Mutating a minibinder against a Micromonospora DUF6036 domain-containing protein

Target, the DUF6036 domain-containing protein: MLPDGWRDRLVLVESDNTQPGRGYALDPHDCVVSKLVAGREKDTKFADALLRAGLVKPGVVAERIELLVDLHPLVMKRLRDWIAAYQPGPDVS

Starting binder: NELKEIIDSAIINAKEDLDEIEKEGKGMSKEEREALKKFYKYLIEKLKEYADKLGLELSDDAMDAINSLAKQ

In silico complex, binder last:
């Protein structure tokens, strides 16, 4: 499941080899959120990897979580809690 | 170490997803499939760069995934 509006957030990617073909990729933040929804151990490791590598920012991930539609409130709480633990703040669970 | 495991797992996961997207039967639109394929290729490149920057030694499986993309 992808956050609402993902088609409008595609990112143009180019190789260092200056290849003639360019392409629009899914925004890394939208992909991370979809992995967190899936919630398997490998999916949360994937999200952790992108956050640690600096490919996604915690604040933007939190914003994209709020673009998910029709999810159970407990699923939304899980996602919000997970990303909040990654953000600077008074408590990190 | 834990960081190596996280990056290694993410590279392997991305390659598995890329391989599954290239197979038929997913029900994705062509546009969605192409956007995901480009994302996973870009991601594997960036995770490799990050691992190299930190001197992380990736597993044979992760290196195989990376090298398979260089042949495309």
């Amino acid at each position: 499941m992808l956050p609402d509006g993902w088609r409008d957030r595609l990112v143009l990617v180019e190789s260092d080899n200056t290849q003639p073909g360019r392409g629009y990729a899914l925004d890394p933040h939208d992909c991370v959120v979809s992995k967190l929804v899936a919630g398997r151990e490998k999916d949360t490791k994937f999200a952790d990897a992108l956050l640690r590598a600096g490919l996604v920012k915690p604040g933007v991930v939190a914003e994209r979580i709020e673009l998910l539609v029709d999810l159970h409130p407990l699923v939304m709480k899980r996602l919000r809690d997970w990303i909040a633990a990654y953000q600077p703040g008074p408590d990190v669970s | 170490n834990e960081l190596k495991e996280i990056i290694d797992s993410a590279i392997i996961n991305a390659k598995e997803d890329l391989d599954e997207i290239e197979k038929e039967g997913k029900g994705m639109s062509k546009e969605e499939r192409e956007a995901l394929k480009k994302f996973y290729k870009y991601l594997i490149e960036k995770l490799k760069e990050y691992a190299d920057k930190l001197g992380l030694e990736l597993s044979d499986d992760a290196m195989d995934a990376i090298n398979s993309l260089a042949k495309q």

All structures and binding effects here were computed rather than measured, so each is a prediction.

The first mutant combined A35S, Y40A and Y50I. Binder Ala35 had touched target Ala25 and shared a backbone hydrogen bond with Leu26. Binder Tyr40 had covered target Cys31 and Phe46, while binder Tyr50 lay against Ala53 and Arg52, hydrogen bonding to the arginine's backbone. The variant was predicted to bind far less strongly and was dropped. Ser35 bonded to the target's Tyr24 backbone, Ala40 lost contact, and Ile50 only grazed Ala53. Removing both aromatic rings probably left too much surface uncovered.

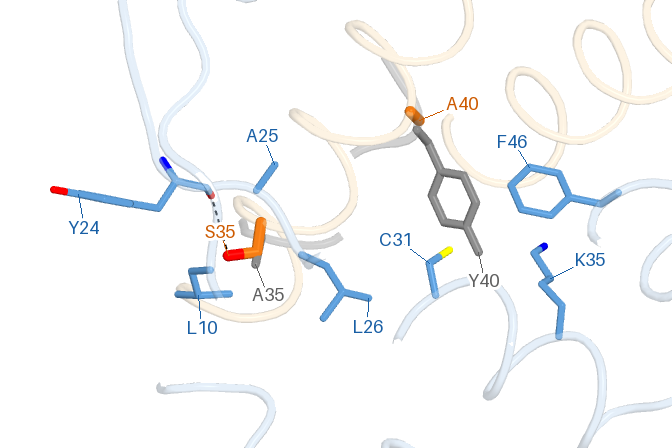
A35S and Y40A near target Tyr24, Leu26, Cys31 and Phe46, with old side chains gray, new ones orange and target residues blue. The close-ups each come from a single predicted structure, whose polar contacts are dashed; the discussion ignores those that don't recur across predictions.

Next came S9V, E32L and L43I. The old residues had touched, respectively, target Lys45, Trp6, and Phe46 with Leu50. The variant's modelled grip tightened greatly, making it the best design so far. Val9 made no lasting contact, but Leu32 added target Leu2 and Ile43 added target Leu55. Better coverage of these hydrophobic patches plausibly helped, though no mutation was tested alone.

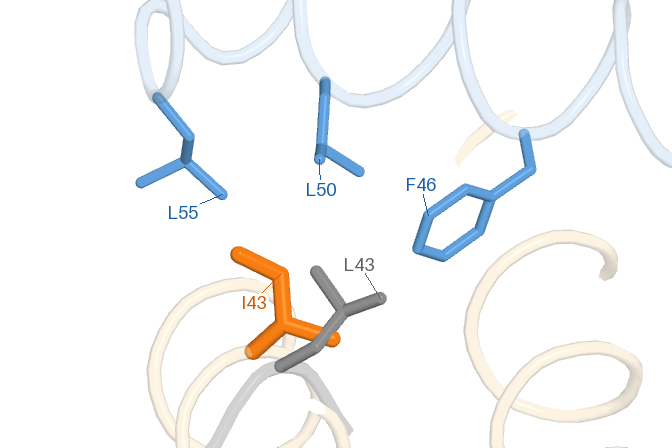
L43I beside target Phe46, Leu50 and Leu55.

E31W, Y42F and L47V were made on that design. Binder Glu31 had formed a salt bridge with target Arg7, Tyr42 had touched target Val13, and Leu47 had rested on target Leu50 and Leu55. Following these mutations, the complex showed severely impaired predicted binding. Trp31 and Phe42 held no stable contacts, and the shorter Val47 only brushed Leu55. The lost charge pair and thinner packing could both have contributed.

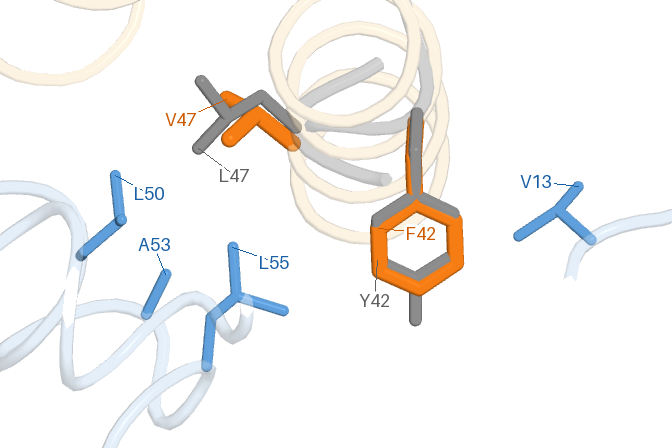
L47V and Y42F with target Val13, Leu50 and Leu55.

Another mutant carried K41S, E45R and L47W. Binder Lys41 had no regular partner, Glu45 skimmed target residues 14 to 16, and Leu47 touched target Leu50 and Leu55. Versus the best design so far, it was predicted to bind worse. Ser41 stayed free, Arg45 reached target Asn17, and Trp47 added target Phe46 and Ala49, with a hydrogen bond to the alanine's backbone. These gains did not explain the decline, though tryptophan may have crowded the site.

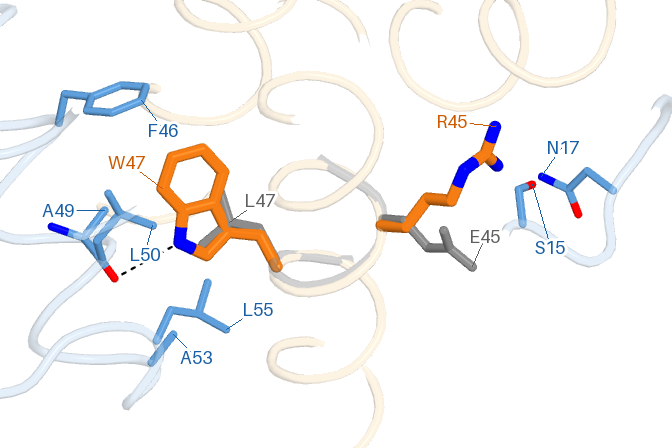
L47W and E45R with target Asn17, Phe46, Ala49, Leu50 and Leu55.

E31W, L32A and L36F altered the binder residues that touched target Arg7, Leu2 with Trp6, and Leu26, respectively. The computed interaction was undermined. Neither Trp31 nor Ala32 engaged the target, although Phe36 kept Leu26 and spread onto Leu2 and Trp6. Binder Asp17 also lost its salt bridge to target Lys42. The larger ring apparently could not offset these losses.

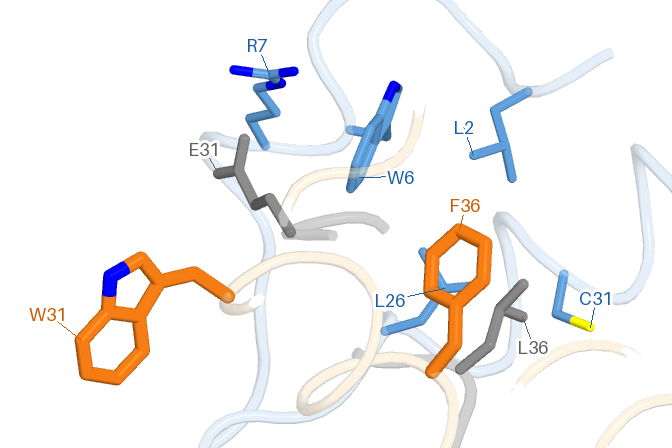
L36F and E31W near target Leu2, Trp6, Arg7 and Leu26.

L32P, E34D and E45V followed. Binder Leu32 had covered target Leu2 and Trp6, whereas Glu34 only grazed target Tyr24 and Glu45 target residues 14 to 16. The mutations left the binder's predicted potency about the same and were not kept. Pro32 retained Trp6, while Asp34 and Val45 made no lasting contact. This suggested that neither the glutamates nor the reach to Leu2 was essential.

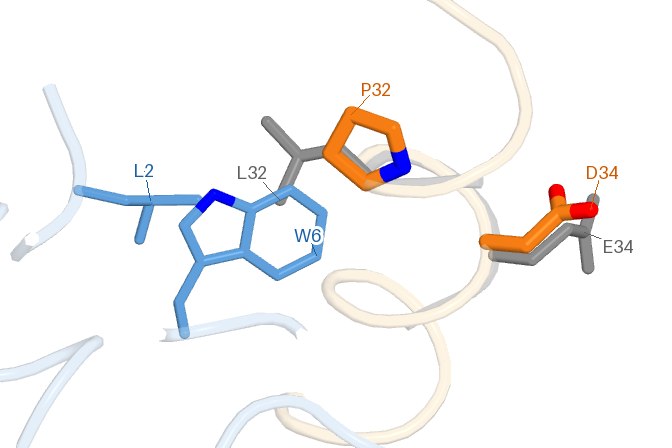
L32P and E34D with target Leu2 and Trp6.

In the I6R, L32M and Y42I mutant, the replaced residues had touched target Ala49 and Arg52, Leu2 and Trp6, and Val13, respectively. This variant was expected to bind less strongly. Met32 and Ile42 preserved their partners. Arg6 formed a salt bridge with target Asp48 but left Ala49 and lay near the positive Arg52. Repulsion and lost nonpolar packing may have outweighed the new charge pair.

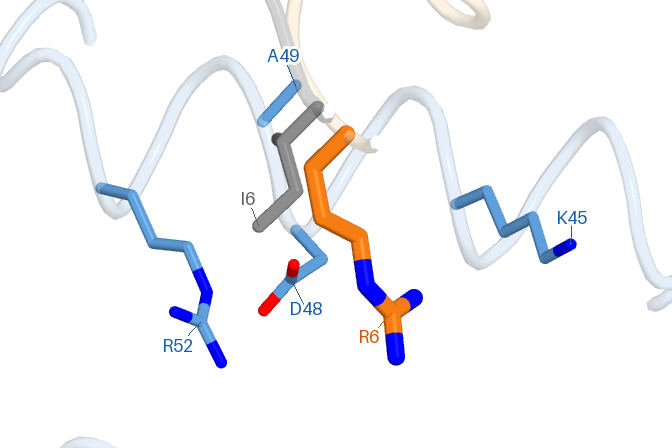
I6R near target Asp48, Ala49 and Arg52.

D17W, E31L and Y50F were tried together. Binder Asp17 had formed salt bridges with target Lys35 and Lys42 but sat near the like-charged Asp43. Binder Glu31 had paired with target Arg7, and Tyr50 had touched target Ala53 and bonded to the Arg52 backbone. The predicted grip tightened, and this became the best design so far. Trp17 lay across target Lys35, Lys42, Asp43 and Phe46, Leu31 touched Trp6 and Arg7, and Phe50 kept Ala53. Binder Glu16 took up a salt bridge to Lys42. Lysine and arginine have long nonpolar stems, so packing against them, with less acidic repulsion, may have repaid the lost polar bonds.

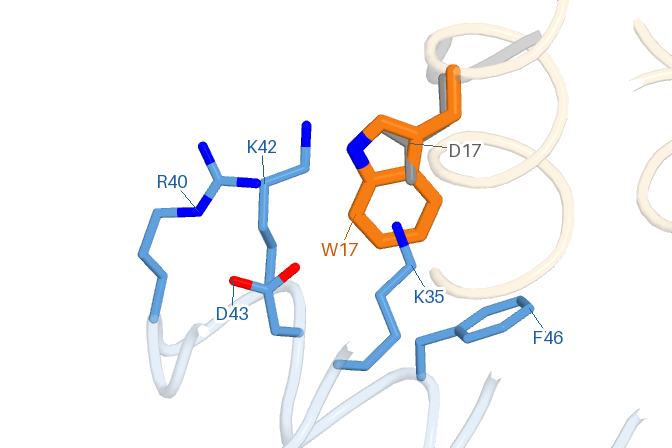
D17W with target Lys35, Lys42, Asp43 and Phe46.

On this background came K41L, K46L and Q72M. Binder Lys41 had touched target Thr18, Lys46 had touched target Leu55, and Gln72 had skimmed target Asn17 and Gln19. Afterwards the complex showed essentially unchanged computed binding, and the mutations were set aside. Leu41 added Asn17, Leu46 kept Leu55, and Met72 had no stable partner. Neither lysine's charge appeared necessary.

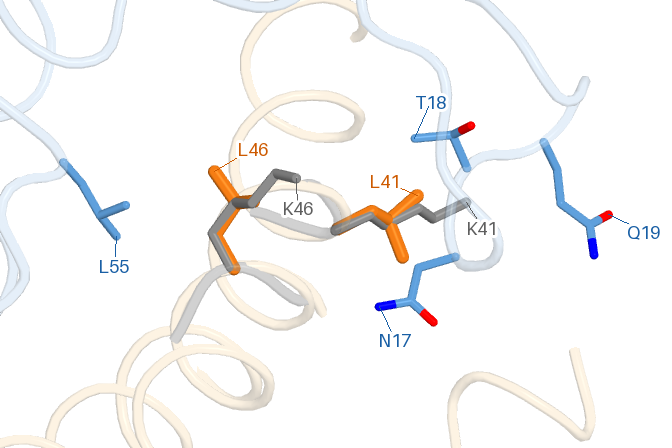
K41L and K46L with target Asn17, Thr18 and Leu55.

The next mutant held E16D, Y42I and E45T. Binder Glu16 had paired with target Lys42, Tyr42 had rested on target Val13, and Glu45 had hydrogen bonded to target Ser15. Against the best design so far, it was predicted to bind about equally well and was not adopted. Ile42 kept Val13, while the shorter Asp16 and Thr45 lost their partners. Those polar bonds probably added little, perhaps because water competes for them.

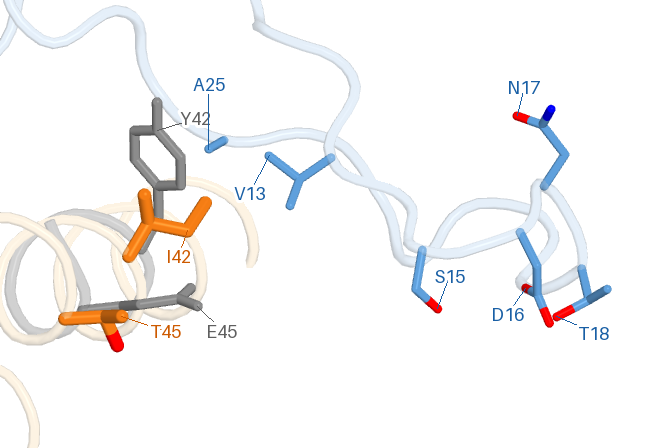
Y42I and E45T near target Val13 and Ser15.

L31M, F39P and I43M all fell in the binder's second helix. Leu31 had touched target Trp6 and Arg7; Phe39, target Pro28, Cys31 and Phe46; and Ile43, target Phe46, Leu50 and Leu55. They rendered the binder far less potent in the prediction. Met31 disengaged, Pro39 touched target Ala25, Leu26 and Cys31, and Met43 traded Leu55 for Pro28 and Cys31. Proline lacks a backbone amide hydrogen and may have disrupted the middle of the helix, whereas it had been tolerated at position 32, nearer the helix's start.

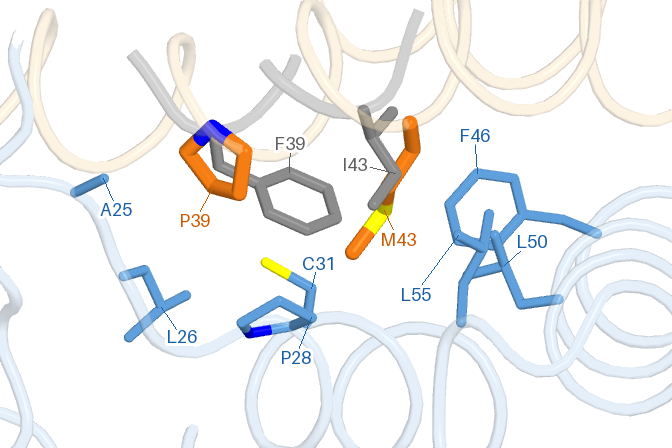
I43M and F39P among target Leu26, Pro28, Cys31, Phe46 and Leu50.

I6W, K41N and Y42L replaced residues lying on target Ala49 and Arg52, Thr18, and Val13, respectively. The variant was predicted to bind much less strongly. Asn41 and Leu42 held their partners, but Trp6 kept only Arg52. Binder Leu3 and Asn13 also lost target Arg52 and Lys42, suggesting that the bulky ring had displaced the first helix.

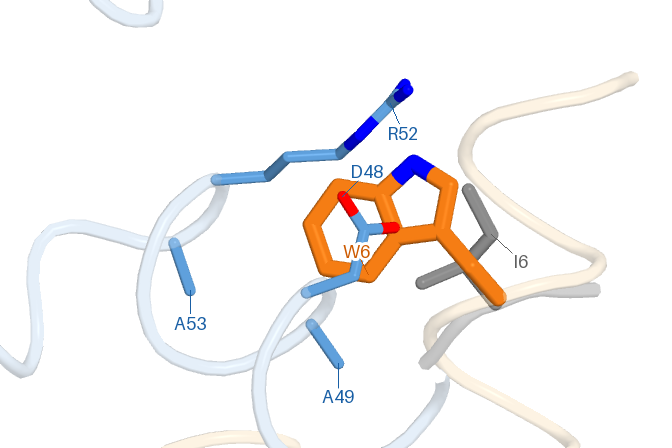
I6W beside target Asp48, Ala49, Arg52 and Ala53.

Then came A10R, K46A and L47K. Binder Ala10 had lightly touched target Phe46 and Ala49, Lys46 had met target Leu55, and Leu47 had covered target Leu50 and Leu55. The modelled grip loosened sharply. The binder could not be placed reliably, so its new contacts were unknown. Long, charged side chains facing a hydrophobic patch were a plausible cause.

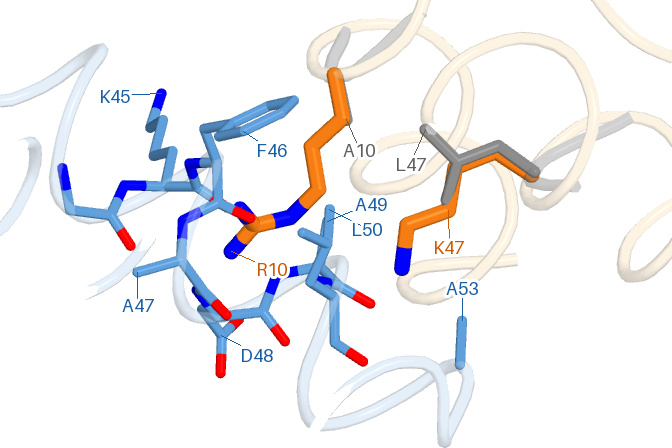
L47K and A10R, overlaid on the earlier design's pose, near target Phe46, Ala49 and Leu50.

W17D, F50M and L69V made up another mutant. Binder Trp17 had spanned target Lys35, Lys42, Asp43 and Phe46, Phe50 had touched target Ala53, and Leu69 had grazed target Asn17. Following the mutations, the complex showed impaired predicted binding. Asp17 regained its lysine salt bridges, Met50 kept Ala53, and Val69 lost contact. This fitted a preference for broad packing at position 17, although binder Leu3, Asn13 and Leu47 lost contacts too.

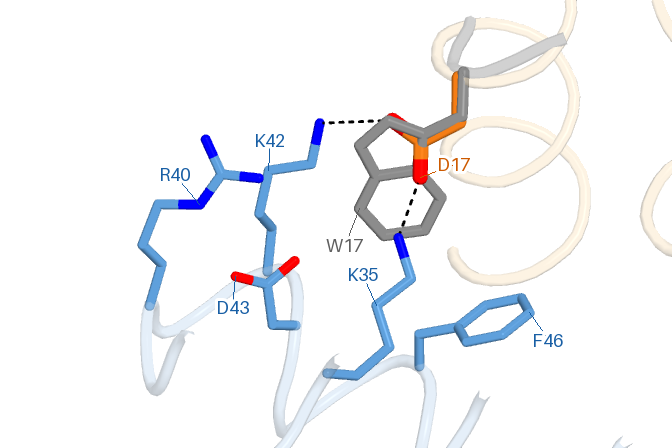
W17D with target Lys35, Lys42, Asp43 and Phe46.

A10K, F39H and E45D were then combined. Binder Ala10 had brushed target Phe46 and Ala49, Phe39 had nestled against target Pro28, Cys31 and Phe46, and Glu45 had bonded to target Ser15. Versus the best design so far, the mutant was computed to bind far worse, and no trustworthy arrangement of the complex emerged. Since position 45 had tolerated other changes, the likelier causes were a long, charged residue at 10 and a polar ring at 39.

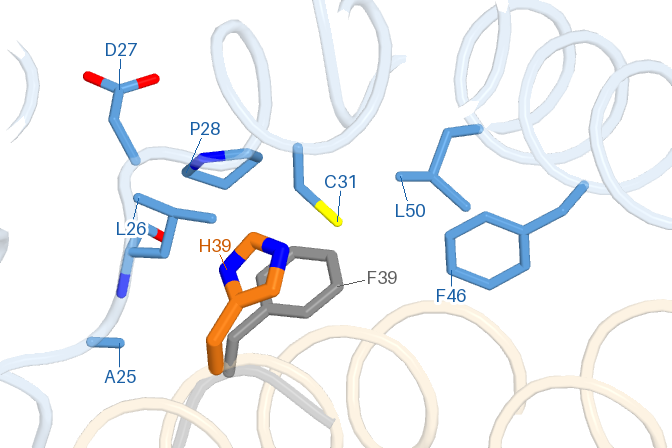
F39H, overlaid on the earlier design's pose, near target Pro28, Cys31 and Phe46.

N13W, F39I and L69T followed. Binder Asn13 had touched target Lys42, Phe39 had met target Pro28, Cys31 and Phe46, and Leu69 had skimmed target Asn17. The predicted interaction was largely undisturbed, and the mutations were not retained. Trp13 and Thr69 kept the same partners, while Ile39 exchanged Phe46 for Leu26. Binder Tyr40 now covered target Cys31 and Phe46, perhaps compensating for the missing ring.

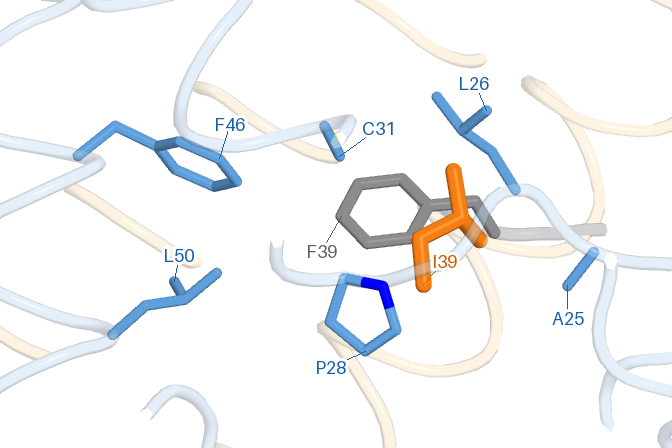
F39I among target Leu26, Pro28, Cys31 and Phe46.

A further mutant carried W17K, K38W and F50L. Binder Trp17 had covered target Lys35, Lys42, Asp43 and Phe46, Lys38 had run along target Gly23 to Ala25, and Phe50 had touched target Ala53. The mutations made the binder less potent in the model. Trp38 reached more widely, adding target Val13, Thr18, Pro20 and Arg22, and Leu50 kept Ala53. Lys17, however, faced the positive target residues Lys35, Arg40 and Lys42. Repulsion and lost packing there probably outweighed any benefit at 38.

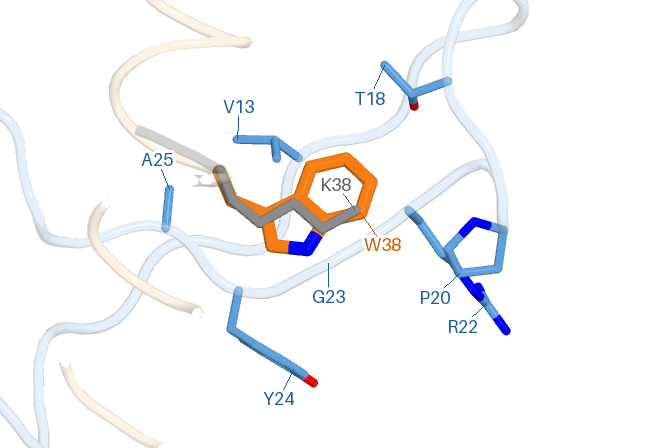
K38W with target Val13, Thr18, Pro20, Arg22 and Tyr24.

The best design overall carried S9V, D17W, E31L, E32L, L43I and Y50F, and was predicted to bind far better than the start, with a confidently modelled interface.

Final binder: NELKEIIDVAIINAKEWLDEIEKEGKGMSKLLREALKKFYKYIIEKLKEFADKLGLELSDDAMDAINSLAKQ

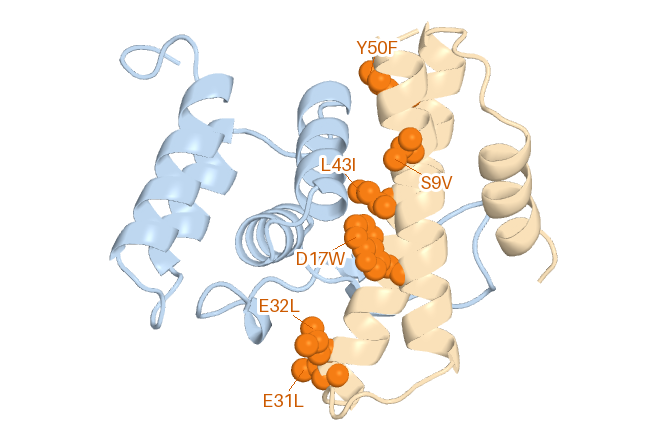
The whole final complex, with the target pale blue, the binder pale orange and side chains that differ from the start as orange spheres.

The predictions favored a hydrophobic face on the binder's second helix: Phe39, Ile43 and Leu47 over target Pro28, Cys31, Phe46, Leu50 and Leu55, with Phe50 on target Ala53. Isoleucine was tolerated at 39, but every mutant that replaced Leu47 or removed the ring at 50 fared worse. Binder Leu31, Leu32 and Leu36 extended the face toward target Leu2, Trp6, Arg7 and Leu26, beside the backbone hydrogen bond from binder Ala35. On the first helix, the models preferred isoleucine at 6, a small residue at 10, and tryptophan at 17 against the target's lysines and Phe46. Binder positions 16, 41, 45 and 46 appeared more forgiving.

The predictions disfavored positive charge at binder positions 6, 10, 17 and 47, tryptophan at 6, 31 and 47, and proline or histidine at 39. Because mutations always came in groups, these preferences remained inferences. Overall, well-fitted nonpolar packing tracked predicted binding better than added salt bridges or sheer side-chain size.